User: The target is a putative transcriptional regulator from an unclassified Microbacterium.

Target sequence: MSADTRIDPLDALLALEAALATEERDLRGVLNLGANDIVVLRLLLAAEQADALVRPSEISRTLAISTAATTALIDRLETRGYLARRPHESDRRSIRVTATIPDDSPIRAAFATSRAHRADALDGLLPEQSDAVASAFRRLSSAIAPGE

Starting binder: HDDDDDDDDEEIEEERREVIRRLKKLLAFLERNDDGGDPRIEEWIDFIRFLIDILEEGNNSALPFIRRLLPELRDIIMRYLRRRHHHHHHHHH

The predicted pose of the binder on its target:
Amino acid sequence: MSADTRIDPLDALLALEAALATEERDLRGVLNLGANDIVVLRLLLAAEQADALVRPSEISRTLAISTAATTALIDRLETRGYLARRPHESDRRSIRVTATIPDDSPIRAAFATSRAHRADALDGLLPEQSDAVASAFRRLSSAIAPGE
Amino acid sequence: HDDDDDDDDEEIEEERREVIRRLKKLLAFLERNDDGGDPRIEEWIDFIRFLIDILEEGNNSALPFIRRLLPELRDIIMRYLRRRHHHHHHHHH
């Protein structure tokens, strides 16, 4: 006799973490890119949507890697044509990076597919369900990484 | 044995064959449009061949992702070829 069929939110979170790892592996496999490459390109594409530029320090912080390793990664991606450095107009210390992946690249198609997966999965939630999910995610994010 | 497992395996294999068929159809279309001078078409041909290889090796873990990627690729390719075809018409007068 089953005692409880309710899904524990923490078990659901664990399952989500595994699914996200699988998706990241799929992206690396279909694009033939490294894990750090995927993280940086996702960051740059998100910034692009917000009409924002990304500082190298944000990349270093996001990947938890040194300034030297960040520079090497940026150099590699720039050589491949996936990003470009842009100096700040009034502050030469303030280098910015932007995505330069062509609109018709398989890379953009793969990231768009990843976003569509998530959007389709959330399609059909009632507004109050959507609000509750968003609230839960914000609470988890704040508890785990409180704004650093 | 387990009917749920057998049904799932057959459904997965049918889905894999269908996705491979669709990728091969798109590949053939691209190859018909490849006169050897367009690196963008060559990039897409290489990418689609790579996806077919993944699936033909029996790797089903990426199958759902590749299935959803295919229409995005088709849309990008069709937009590009329409622009290229339109450009050629402007030069034939």

All structures and outcomes here come from computation rather than measurement.

Does Leu69Tyr in the binder help or hurt?

Expert: It hurts predicted binding badly. Leu69, on the binder's third helix, rests against the target's Ala109 and Ala110. With tyrosine, the binder has no reliable placement, so its new contacts are unknown. A bulky ring may fit poorly against these small side chains. The starting binder remains the parent.

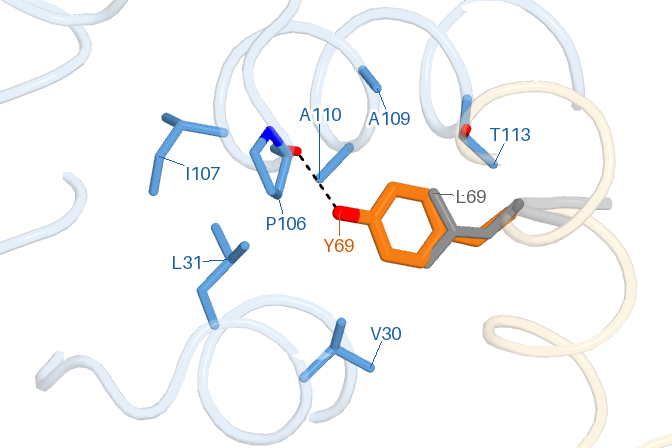
Leu69Tyr, with the old side chain gray, the new one orange and target residues blue, including Ala109, Ala110 and Thr113. Dashes in these pictures mark polar contacts in a single prediction; some don't hold up in repeat predictions, and the text doesn't count them.

User: Is binding lost with Leu69Ser?

Expert: Yes, predicted binding declines, and the edit is dropped. No dependable complex emerges, but a short, polar serine probably cannot cover the two target alanines as leucine does.

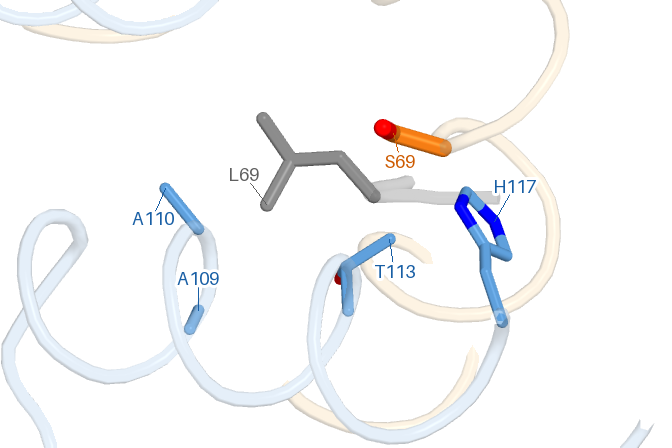
Leu69Ser beside target Ala109, Ala110, Thr113 and His117.

User: If Glu43Trp were made, would binding to the target suffer?

Expert: Yes, it is predicted to suffer greatly, so the parent stays. Glu43, on the binder's second helix, lies against target Pro106. Tryptophan often stacks well on proline, but this design finds no convincing pose, perhaps because the ring is too large here.

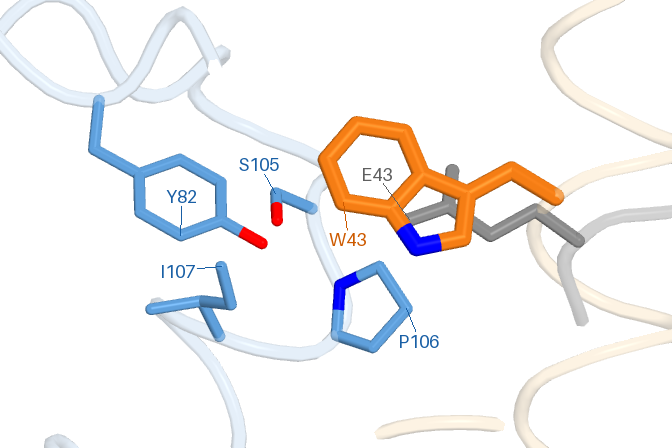
Glu43Trp near target Ser105, Pro106 and Ile107.

User: Does Glu43Ala help or hurt?

Expert: It hurts in the prediction and is set aside. The binder's placement is again uncertain. Since both a larger and a smaller side chain do worse, glutamate's flexible reach toward target Pro106, or its polarity, may matter.

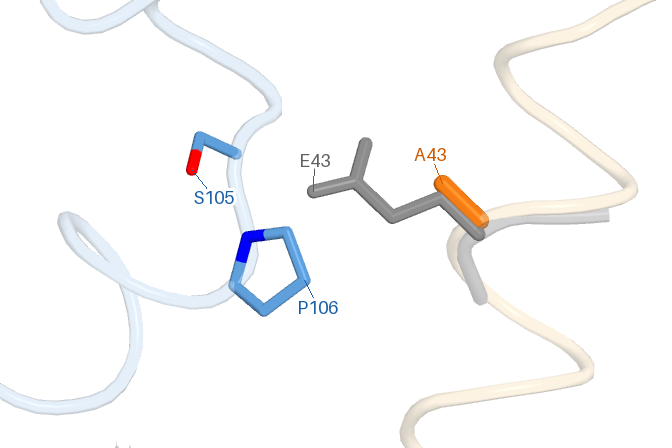
Glu43Ala beside target Ser105 and Pro106.

User: Is binding lost with Ser61Asp+Leu73Tyr?

Expert: Yes, modelled binding declines, and neither edit is kept. On the parent's third helix, Ser61 grazes target Asp26 and Leu73 meets target Pro106. The new aspartate might repel Asp26, or tyrosine might crowd the proline, but with two edits and no trustworthy pose, neither can be singled out.

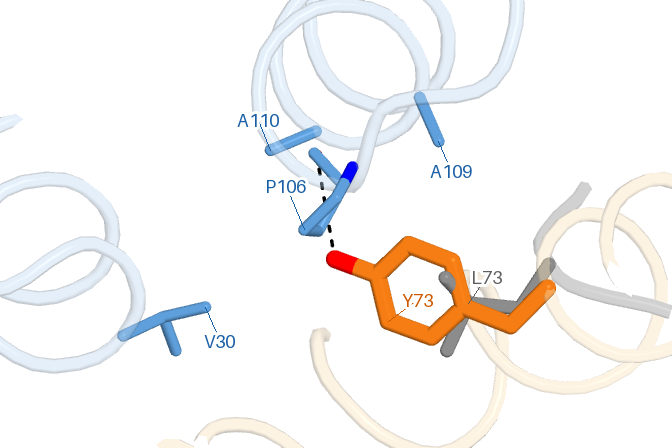
Leu73Tyr with target Val30, Pro106, Ala109 and Ala110.

User: Would binding suffer with Glu43Ala+Glu72Leu?

Expert: Yes, it is expected to suffer, and the parent stands. Binder Glu43 touches target Pro106, and binder Glu72 touches target Ala109, while their replacements cannot be placed with confidence. Glu43Ala already hurts alone, so this says little about leucine at 72.

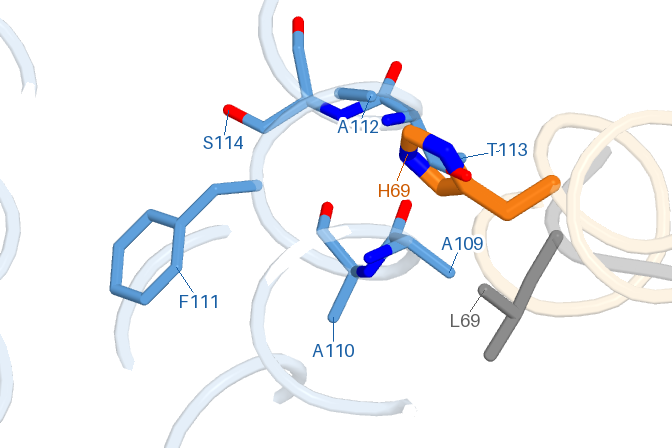
Leu69His, from a separate design laid onto the parent's pose, near target Ala109, Ala110 and Thr113.

User: And Leu69His on its own: does it help or hurt?

Expert: It hurts predicted binding severely and is discarded. The parent's leucine covers target Ala109 and Ala110, whereas the histidine design has no reliable pose. With tyrosine and serine also doing worse, this patch seems to favor a nonpolar side chain of leucine's shape.

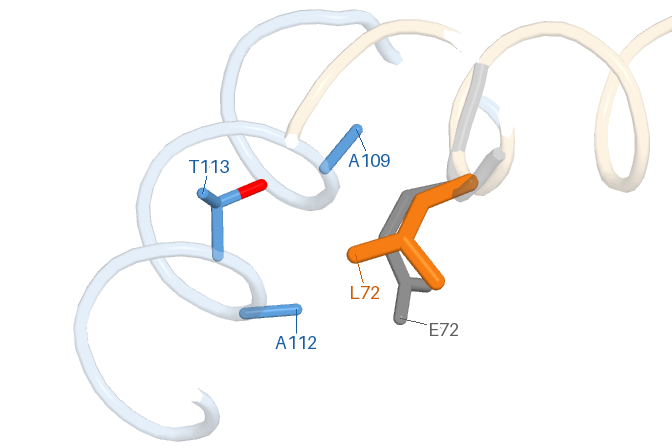
Glu72Leu, from the Glu43Ala+Glu72Leu design, beside target Ala109, Ala112 and Thr113.

User: Is binding lost with Leu51Phe+Leu73Phe?

Expert: Yes, predicted binding falls steeply, so both leucines stay. Binder Leu51 sits against target Val30, and binder Leu73 against target Pro106. The new design has no clear docking arrangement. Both edits preserve hydrophobicity, which suggests trouble with bulk or shape, though either position could be responsible.

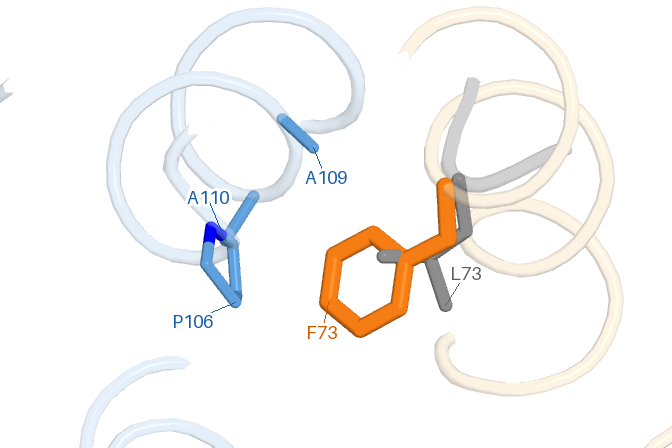
Leu73Phe near target Pro106, Ala109 and Ala110.

User: If Phe47Met were made, would binding suffer?

Expert: Yes, computed binding would suffer heavily, and the parent is unchanged. Phe47, on the binder's second helix, presses against target Pro106. Methionine leaves the pose unresolved. Its flexible chain may be a poor substitute for a flat aromatic face against the proline ring.

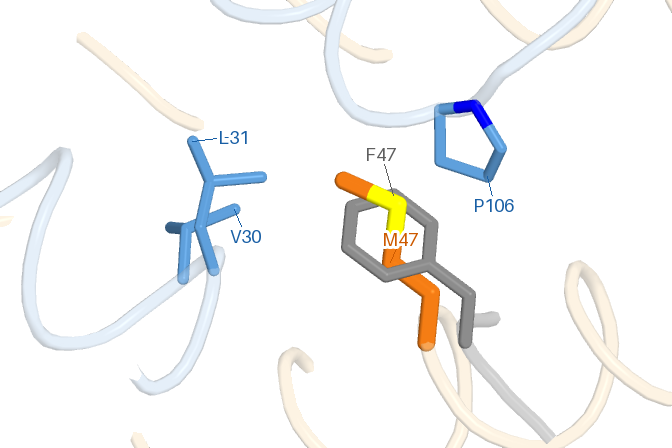
Phe47Met with target Val30, Leu31 and Pro106.

User: Does Phe50His help or hurt?

Expert: It helps predicted binding, and this design becomes the parent. Phe50, on the binder's second helix, simply leans on target Val30. Histidine keeps that contact and adds hydrogen bonds to the backbone of target Gly29 and Val30. Binder Phe47 also gains contact with target Leu31, and binder Ile54 with Val30. A ring with polar nitrogens plausibly suits this spot, where accessible backbone borders a hydrophobic side chain.

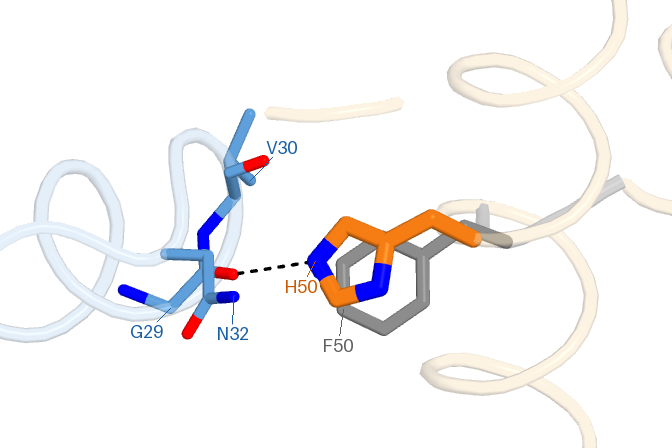
Phe50His beside target Gly29, Val30 and Asn32.

User: Is binding lost with Trp44Gln+Ile76Ala?

Expert: No, the prediction is a gain, and both edits pass into the parent. On the second helix, Trp44 touches target Asp104 and Pro106 and hydrogen-bonds to the Asp104 backbone. Glutamine retains that bond and the proline contact. On the third helix, Ile76 touches target Asp104 and Ala109, while alanine reaches only Asp104.

Elsewhere, binder Tyr80 picks up target Asp104 and binder Glu72 picks up target Ala109, while binder Leu69 loses target Thr113. Less hydrophobic bulk around the charged aspartate may let the helices settle better, but the two edits' contributions cannot be separated.

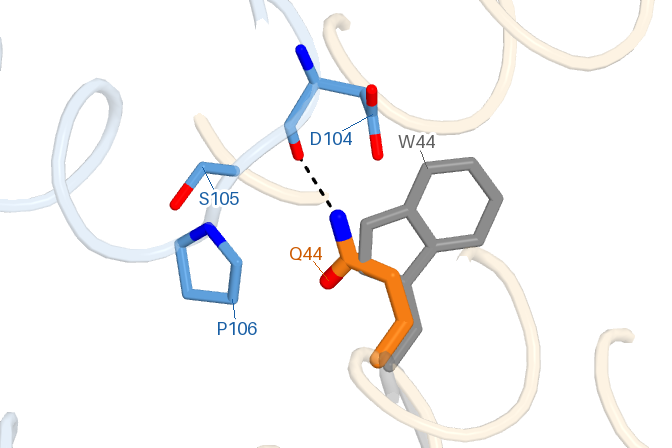
Trp44Gln beside target Asp104, Ser105 and Pro106.

User: If Tyr80Asp were made, would binding suffer?

Expert: Yes, predicted binding would drop sharply, so tyrosine stays. Tyr80, on the binder's third helix, lies against target Asp104. Aspartate still touches that residue but brings a second negative charge close to it, making repulsion the likely cause.

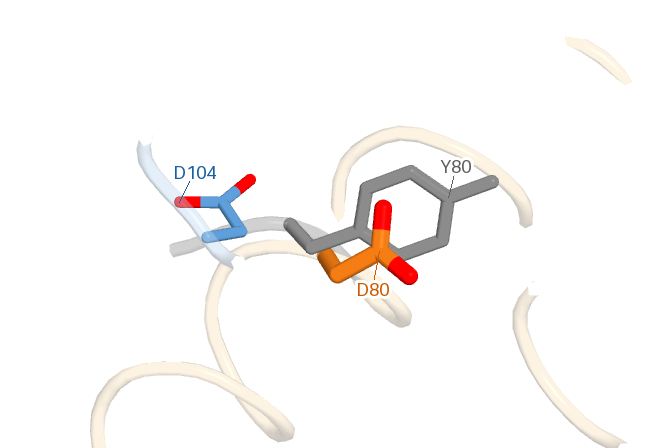
Tyr80Asp next to target Asp104.

User: Does Glu72Thr help or hurt?

Expert: Neither: modelled binding is about the same, and the parent keeps Glu72. Threonine preserves the contact with target Ala109 and adds a hydrogen bond to target Thr113. That bond brings no evident benefit, possibly because it only replaces bonds to water.

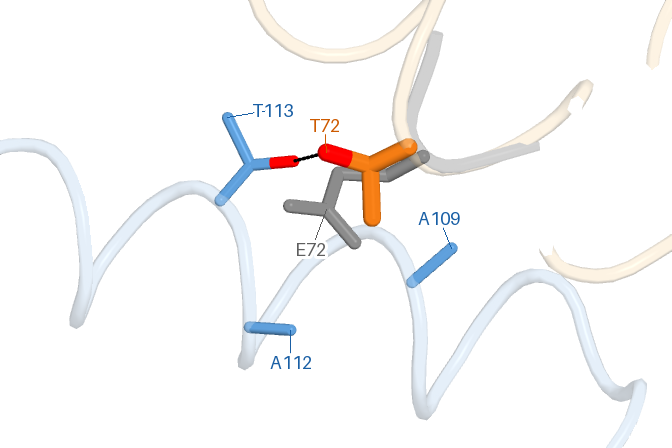
Glu72Thr with target Ala109, Ala112 and Thr113.

User: Is binding lost with Leu69Phe?

Expert: Yes, a large decline is predicted, and the edit is dropped. Phenylalanine keeps leucine's contacts with target Ala109 and Ala110 and adds Val30 and Thr113. However, binder Arg40 loses target Pro102, and binder Gln44 loses both its hydrogen bond to the target's Asp104 backbone and its contact with Pro106. The ring seems to gain local packing at the cost of displacing the neighboring helix.

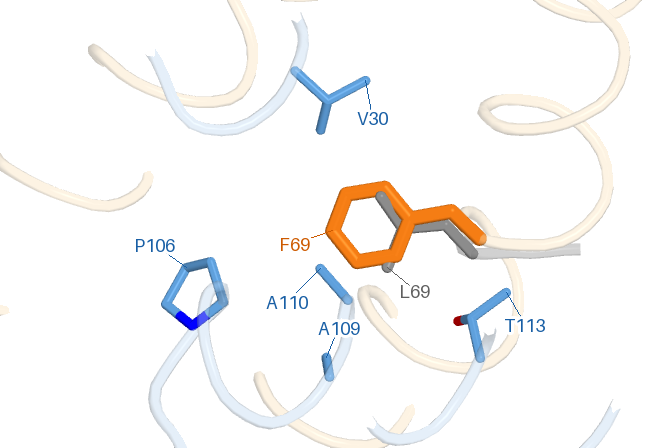
Leu69Phe among target Val30, Pro106, Ala109, Ala110 and Thr113.

User: If Leu73Ser were made, would binding suffer?

Expert: No, predicted binding would actually improve, making this the new parent. Leu73 contacts target Pro106 and Ala109, whereas serine only brushes Ala109. Binder Leu69 now reaches target Val30 and Thr113, so a smaller neighbor may let it seat more fully.

There are apparent costs: binder Glu43 approaches the like-charged target Asp104, binder Phe47 loses target Leu31, and binder His50 loses its hydrogen bond to target Val30. The contacts therefore explain the gain only in part.

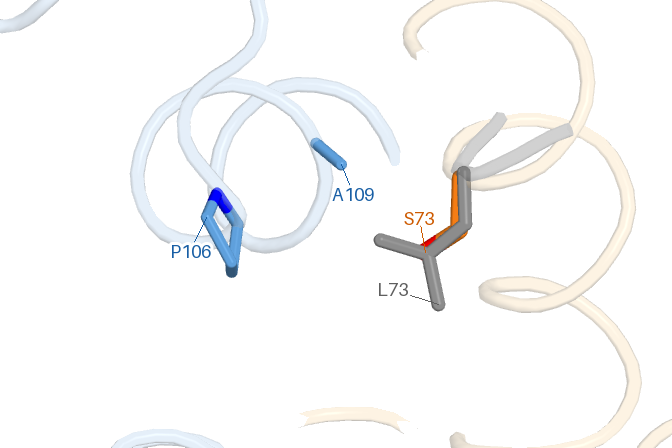
Leu73Ser beside target Pro106 and Ala109.

User: Does Asp2Ser help or hurt?

Expert: Neither, according to the prediction, so the parent stays. Position 2 lies in a loop at the binder's N-terminus, where neither aspartate nor serine makes lasting contact with the target.

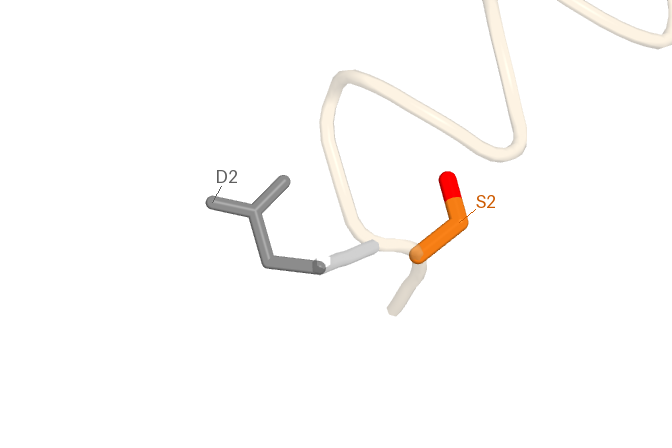
Asp2Ser, with the parent laid onto the new pose and no target residue close enough to draw.

User: Which design is best overall, and what does this target want from a binder?

Expert: The best carries Trp44Gln+Phe50His+Leu73Ser+Ile76Ala. Its predicted binding is far better than the starting binder's, and its interface is modelled with confidence.

Final sequence: HDDDDDDDDEEIEEERREVIRRLKKLLAFLERNDDGGDPRIEEQIDFIRHLIDILEEGNNSALPFIRRLLPESRDAIMRYLRRRHHHHHHHHH

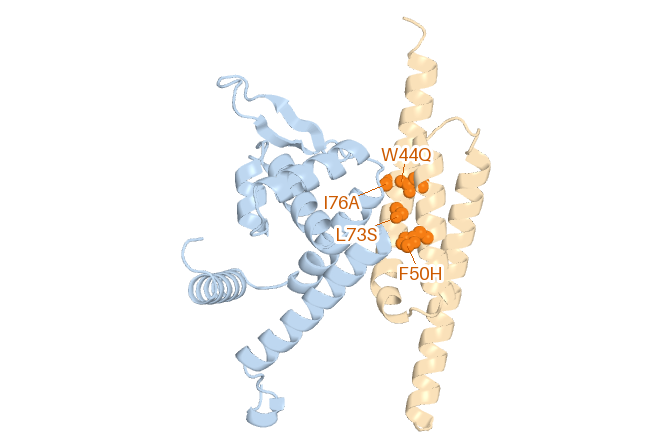
The whole final complex, with the target pale blue, the binder pale orange and side chains that differ from the start as orange spheres.

The predictions favor a hydrophobic center on the binder's second and third helices. Binder Phe47 supplies an aromatic face for target Pro106, while binder Leu51, Ile54 and Ile66 gather around target Val30. Binder Leu69 spans target Val30, Ala109, Ala110 and Thr113, and leucine outperforms every replacement tried. Binder Phe65, never edited, covers a broad patch including target Leu27, Ala110 and His117.

Around that center, they favor polar side chains that reach the target's backbone: His50 bonds to target Gly29, and Gln44, tested only together with Ala76, bonds to target Asp104. Binder Arg40, Arg68 and Arg83 form modelled salt bridges with target Asp104, Asp120 and Asp103, respectively, though no edit tests them.

The predictions also favor a small serine at binder position 73, and keeping Glu43 and Tyr80. They disfavor rings or serine at 69, methionine at 47, paired phenylalanines at 51 and 73, and a negative charge at 80.